A tyrosine on one of the target's helices sits at the middle of this site, with all three CDR loops of the starting nanobody gathered around it. The target is a CdiI immunity protein domain-containing protein from Micrococcales.

Target sequence: MGERHGKSRPRREDPISYFGAAYFHQDYDLEASEPLGVVRNFAGSVNEETISSLRREIVRLLADAQDEDALAHRWINEADSYYDPRDDGISLRDWFESVVRVLDGRE

Starting nanobody: QVQLVESGGGLVQAGDSLRLSCAASGRTDDVHSMGWFRQAPGKERERVASIYWFFGHTDYADSVKGRFTISRDNAKRTLYLQMNTLKPEDTAVYYCAAYAFRKKSYWGQGTQVTVSS

Folding the sequences together gives this model.
């Protein structure tokens, strides 16, 4: 009995990492006219379970992060996002809070 | 290493339908999303439709909503764009793009769609 060598699995299945990589890829600015527009398109198109999963992980991140550098590392380096809110004068904390407001339907 | 080859373009009349295909080969297991883009002469490239693996989500440019449908066949590793009710302003070169983890992206060479009035 030989074991079958399987295909590799997706490397990131964590909601924040997937969101950053897949929605804020190299050409994210072709998806919407502003970064929160990408978030609004997402929130308007996916089911509530998906929204809740991402929201929960962002809230957890905001509760646990020690400083802006930790948030930036998570969003830019770990999630591979091409959008750095600091280029717009927006802190990472403010960015993530805005994402949560959109996911909640408040923006 | 991901190679993308578009096909299915051609010359059609306004109101016709056309289906584009994008065959993917190579190491595709890292691909997390794909999309269709288009560029008309003298214009900027624009997004037409996107599809995202993990969340099972599709999204469209406003100009094509209700007329175009993006879909994929995982067994054939092929992305499709069904284009209904074509208009002359849909005339463009259509490109398939794939985005993979670790900031990798891949593009096909494009297929021409021409819609005559």
């Amino acid at each position: 009995m030989g074991e079958r060598h399987g295909k590799s699995r997706p490397r990131r299945e964590d909601p924040i990492s997937y969101f950053g990589a897949a929605y804020f890829h190299q050409d994210y600015d072709l998806e919407a006219s502003e970064p929160l527009g990408v978030v609004r398109n997402f929130a308007g198109s996916v089911n509530e379970e998906t929204i809740s999963s991402l929201r929960r992980e962002i809230v957890r991140l905001l509760a646990d992060a020690q400083d802006e550098d930790a948030l930036a590392h998570r969003w830019i380096n770990e999630a591979d996002s091409y959008y750095d809110p600091r280029d717009d004068g927006i802190s990472l904390r403010d960015w993530f809070e805005s994402v949560v407001r959109v996911l909640d339907g408040r923006e | 290493q991901v190679q993308l080859v578009e096909s299915g373009g051609g010359l059609v009349q306004a109101g016709d339908s056309l289906r584009l295909s994008c065959a993917a080969s190579g190491r595709t297991d890292d691909v997390h999303s794909m999309g269709w883009f288009r560029q008309a002469p003298g214009k900027e490239r624009e997004r037409v439709a996107s599809i995202y693996w993990f969340f099972g989500h599709t999204d469209y440019a406003d100009s094509v909503k209700g007329r175009f449908t993006i879909s994929r066949d995982n067994a054939k590793r092929t992305l499709y764009l069904q284009m209904n009710t074509l208009k002359p302003e849909d005339t463009a070169v259509y490109y398939c793009a794939a985005y993979a983890f670790r900031k990798k992206s891949y593009w096909g060479q494009g297929t021409q769609v021409t819609v005559s009035s």

That tyrosine is Tyr18, numbering each chain sequentially rather than by an antibody scheme. The structures and the effect of every edit are inferred from computation, not measured. Each candidate is built on the best design so far, the template, and compared with it.

In the presence of K103R, predicted binding appears unaffected. The CDR3 lysine lies against the target's Asp80 and Tyr82. Arginine does too, adding a salt bridge to Asp80 and hydrogen bonds to the target backbone at Ile76 and Ser81. The extra contacts bring no evident benefit, so lysine stays.

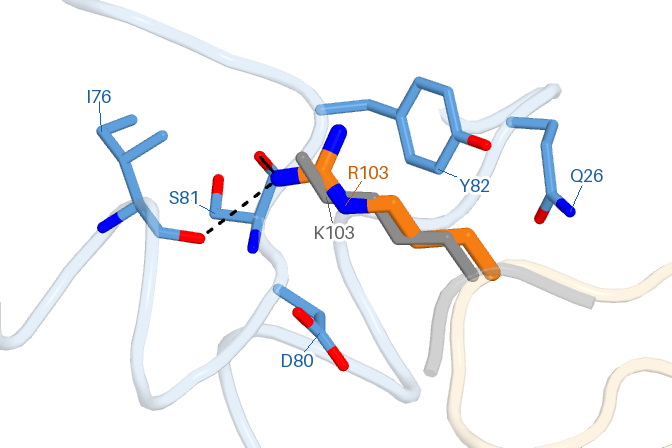
K103R beside target Gln26, Ile76, Asp80, Ser81 and Tyr82, with the old side chain gray, the new one orange and the target's residues blue. Dashes in these pictures mark polar contacts in a single prediction; a bond that most other predictions lack is treated as absent in the text.

As a result of F54W and D59Y, much predicted affinity is lost. In the template's CDR2, Phe54 rests on target Glu13 and Tyr18, while Asp59 grazes target Asn41 and Ser45. Both replacements are bulkier and might crowd the interface, but the candidate cannot be placed reliably enough to tell.

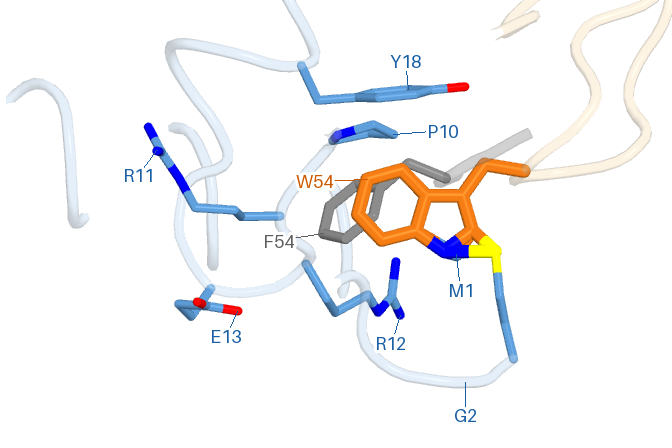
F54W with target Arg11, Arg12, Glu13 and Tyr18.

Honestly, the Y52F, Y99K mutant looks like a long step backward in the prediction. The binder's Tyr52 hydrogen-bonds to target Glu31, and its Tyr99 to target Asp27, so each edit removes a hydroxyl suited to an acidic partner. That may be the cost, though no trustworthy pose emerges to confirm it.

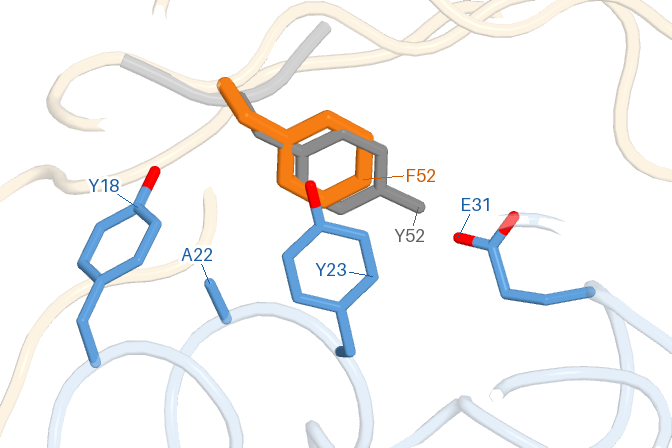
Y52F with target Tyr18, Ala22, Tyr23 and Glu31.

The F54R and Y99T edits severely compromise computed affinity. Arginine brings positive charge near target Arg12, and threonine is probably too short to cover target His25 and Asp27 as the tyrosine does. With the binding geometry uncertain, either could be responsible.

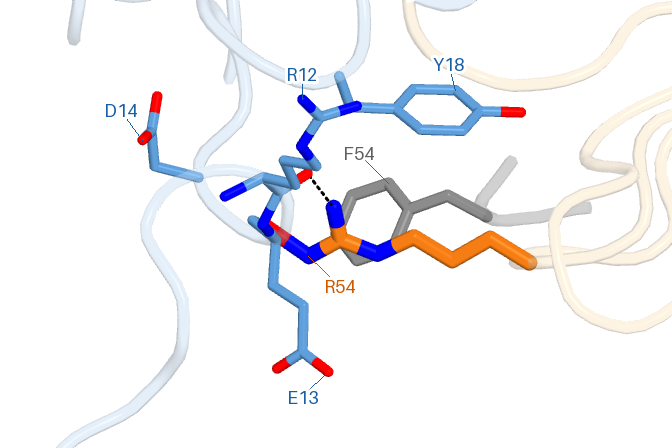
F54R with target Arg12, Glu13, Asp14 and Tyr18.

In the modelled complex, the T58R, Y99I variant binds far less favorably than the template. Again its placement is uncertain. The binder's Thr58 only brushes target Ser45, so I suspect the loss of Tyr99's ring and hydroxyl, although the pair does not isolate it.

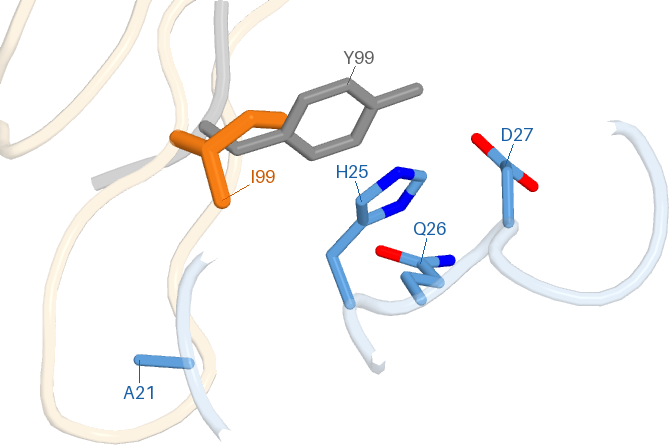
Y99I with target Ala21, His25, Gln26 and Asp27.

With H32N, predicted binding appears greatly enhanced. The CDR1 histidine touches target Tyr18, Ala21 and Ala22 and hydrogen-bonds to the Ala21 backbone. Asparagine lets go of Ala21, and its neighbor Ser33 now settles on target Ala22 and bonds to its backbone. The smaller residue seems to let the loop sit better on the helix, even though the binder's backbone bonds to target Tyr18 disappear. This becomes the template.

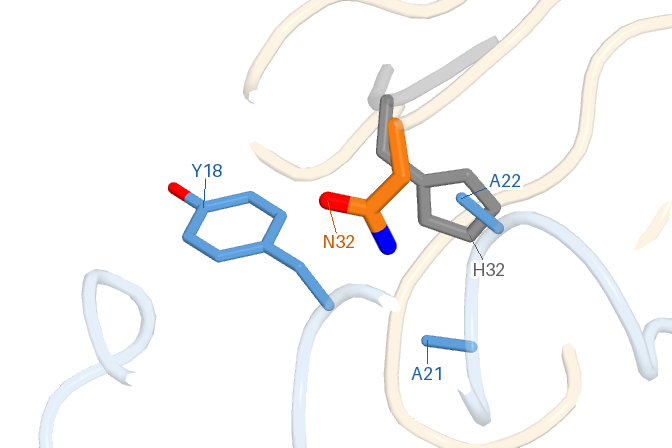
H32N with target Tyr18, Ala21 and Ala22.

As a result of W53I, computed affinity is gained. Neither residue has a steady target contact in this background, so the effect is presumably indirect, perhaps through the shape of CDR2. Nearby, the binder's Phe55 picks up packing on target Tyr18, while other contacts come and go. Ile53 is carried forward.

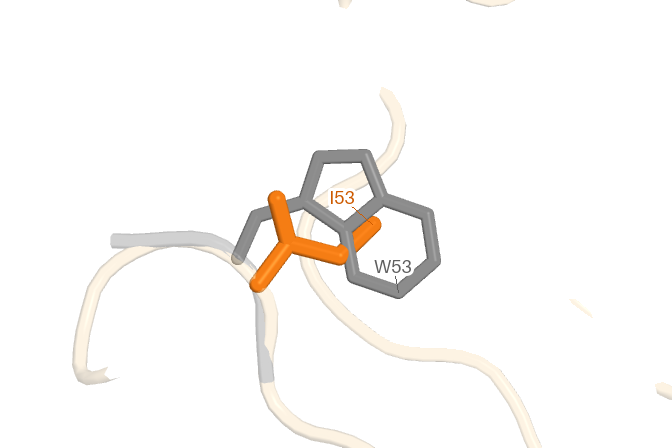
W53I, with no target residue close enough to draw.

The N32H, F54I mutant looks like a large step backward in the model. The restored histidine returns to target Ala21, and the binder's Ser33 loses its hold on target Ala22. Isoleucine still meets target Tyr18, as Phe54 does. Undoing the earlier CDR1 gain is the likelier cause, but Ile54 may contribute.

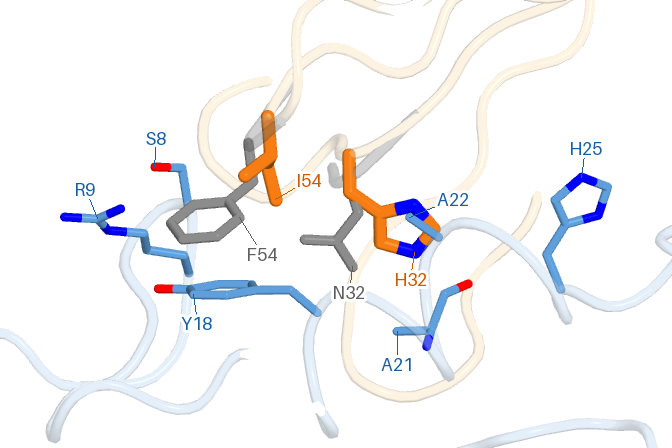
N32H and F54I with target Tyr18, Ala21, Ala22 and His25.

Together, S50A and D59N compromise predicted affinity. Alanine lacks the hydroxyl through which the binder's Ser50 bonds to target Glu31, whereas position 59 skims target Asn41 as either acid or amide. The lost hydrogen bond is the natural suspect, and a new salt bridge from framework Arg47 to Glu31 does not rescue the candidate.

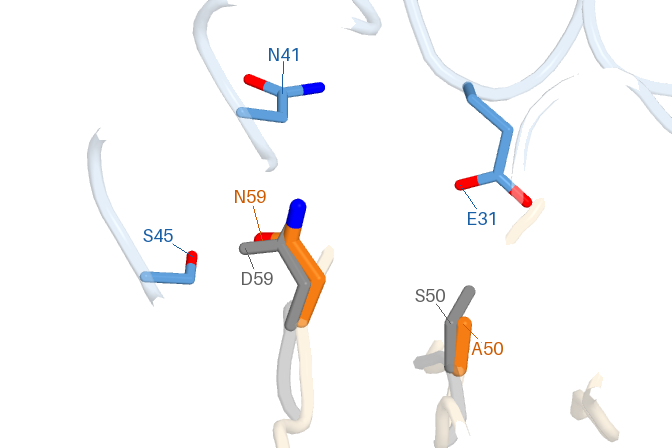
S50A and D59N with target Glu31, Asn41 and Ser45.

In the computed complex, the F101L, S105G variant binds less favorably than the template. In CDR3, Phe101 covers target Pro10, Tyr18 and Ala21, while leucine hardly reaches target Arg12. Glycine bonds to target Gln26 through its backbone, but gives up serine's packing and may loosen the loop. Either loss could matter.

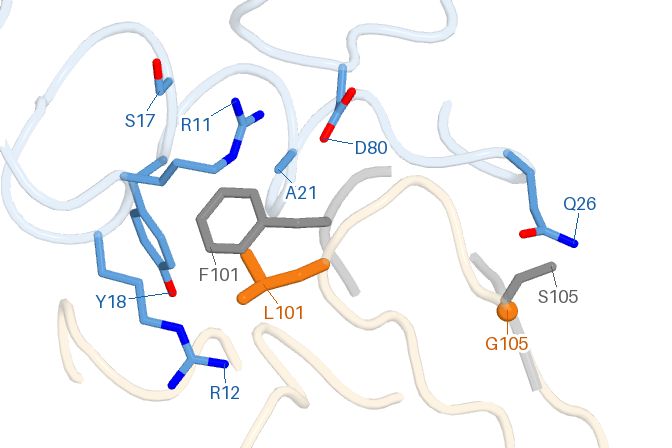
F101L and S105G with target Arg12, Tyr18, Ala21 and Gln26.

In the presence of Y52R, predicted binding appears diminished. Arginine replaces the tyrosine's hydrogen bond to target Glu31 with a salt bridge, which sounds attractive. However, the binder's Phe55 comes away from target Tyr23 and Phe42, and its His57 also stops packing against Tyr23. I infer that the tyrosine ring supports this aromatic cluster.

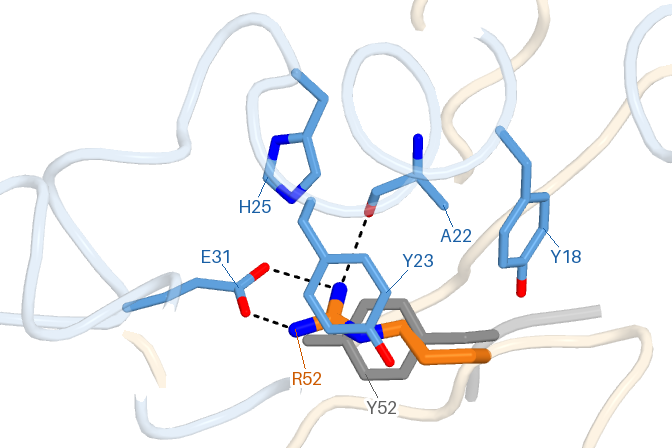
Y52R with target Ala22, Tyr23 and Glu31.

As a result of S33V and Y99K, a great deal of modelled affinity is lost. Valine still touches target Ala22 but cannot make serine's hydrogen bond. Lysine stays against target His25 and forms a salt bridge with Asp27, yet loses the ring's packing on that aspartate. The binder's Ser50 also releases target Glu31. The blame cannot be divided, but pairing charges is not enough here.

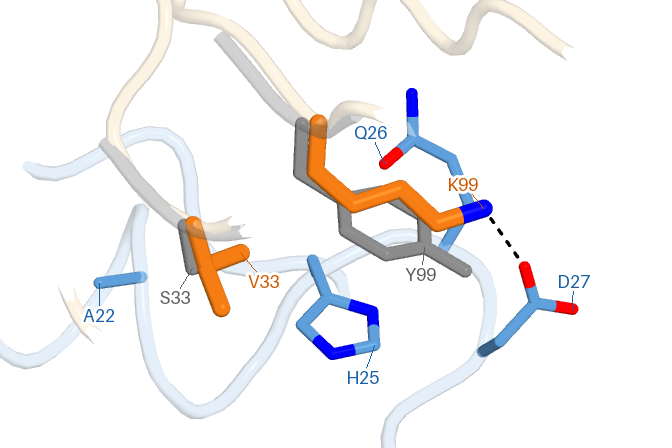
S33V and Y99K with target Ala22, His25, Gln26 and Asp27.

The F55R edit sharply compromises expected affinity. The phenylalanine nestles among the target's Pro15, Tyr18, Phe19, Tyr23, Phe42 and Thr50. Arginine keeps only glancing contact with Tyr18 and Thr50, and the nanobody shifts, as one would expect when a charge is offered to a largely hydrophobic pocket.

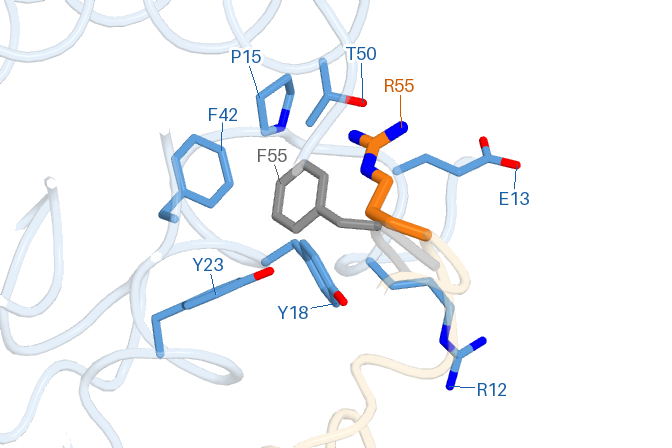
F55R with target Pro15, Tyr18, Tyr23, Phe42 and Thr50.

In the modelled complex, the F54M, F101S variant binds more favorably than the template. Flexible methionine keeps the contact with target Tyr18 and extends to Arg12, while serine trades aromatic packing for a hydrogen bond to target Arg11. The binder's backbone at 32, 53 and 54 bonds to Tyr18 again, suggesting a closer fit around it. Neither edit can be credited alone, and both enter the template.

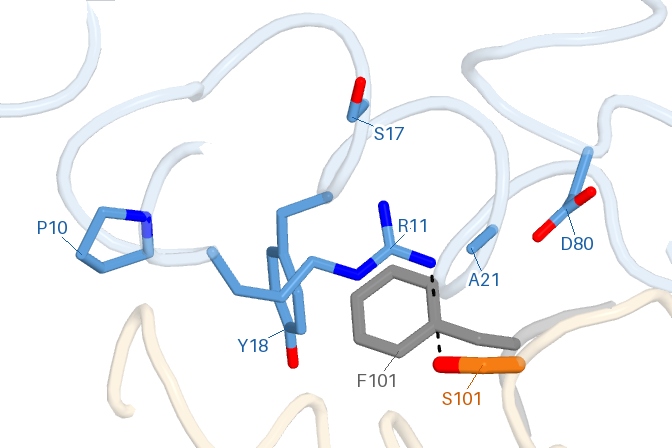
F101S with target Pro10, Arg11, Tyr18 and Ala21.

With I53W, predicted binding appears diminished. The backbone bond to target Tyr18 survives, but the binder's Phe55 loses touch with target Pro15. This agrees with the earlier swap in the opposite direction: tryptophan's bulk may disturb how Phe55 is seated.

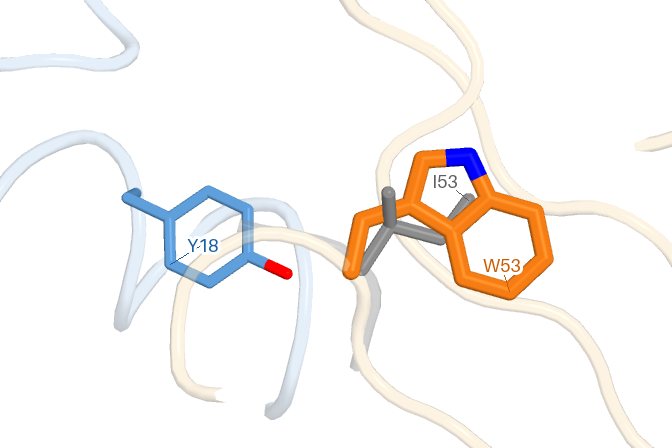
I53W with target Tyr18.

As a result of I53W and S101Q, computed affinity is lost. Glutamine gives up serine's bond to target Arg11 and merely grazes Pro10, while the binder's Met54 and Phe55 slip off target Arg12 and Pro15, respectively. Since tryptophan alone is already unfavorable, glutamine's share is unclear.

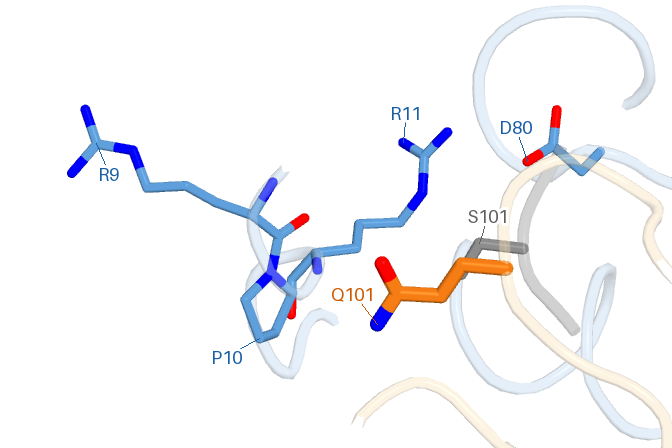
S101Q with target Arg9, Pro10, Arg11 and Asp80.

The best design therefore carries H32N, W53I, F54M and F101S. It is predicted to bind far better than the starting nanobody, with a confidently modelled interface.

Final sequence: QVQLVESGGGLVQAGDSLRLSCAASGRTDDVNSMGWFRQAPGKERERVASIYIMFGHTDYADSVKGRFTISRDNAKRTLYLQMNTLKPEDTAVYYCAAYASRKKSYWGQGTQVTVSS

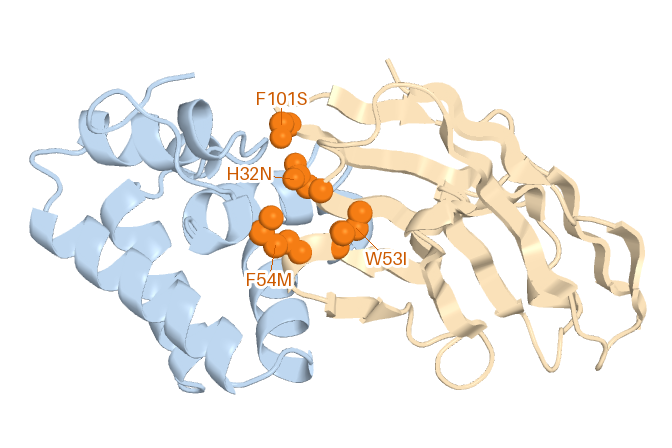
The final complex, with the target pale blue, the binder pale orange and the side chains that differ from the start as orange spheres.

The predictions favor a binder that offers backbone hydrogen bonds to target Tyr18 and aromatic rings to the patch beside it, with Phe55 in the hydrophobic pocket and Tyr52 spanning target Tyr23 and Glu31. His57, never edited, adjoins them. Asparagine is preferred to histidine at binder position 32, and isoleucine to tryptophan at 53, apparently for the way they let their neighbors sit. Flexible Met54 and small, polar Ser101 are favored as a pair, and either lysine or arginine serves at 103.

The predictions also favor keeping the binder's hydroxyl-bearing Ser33, Ser50 and Tyr99, which face the target's Ala22 backbone, Glu31 and Asp27, respectively, though that evidence comes only from paired edits. The things to avoid are arginine at 52 or 55, a return to the larger residues at 32 and 53, and the assumption that an added salt bridge will improve the interface.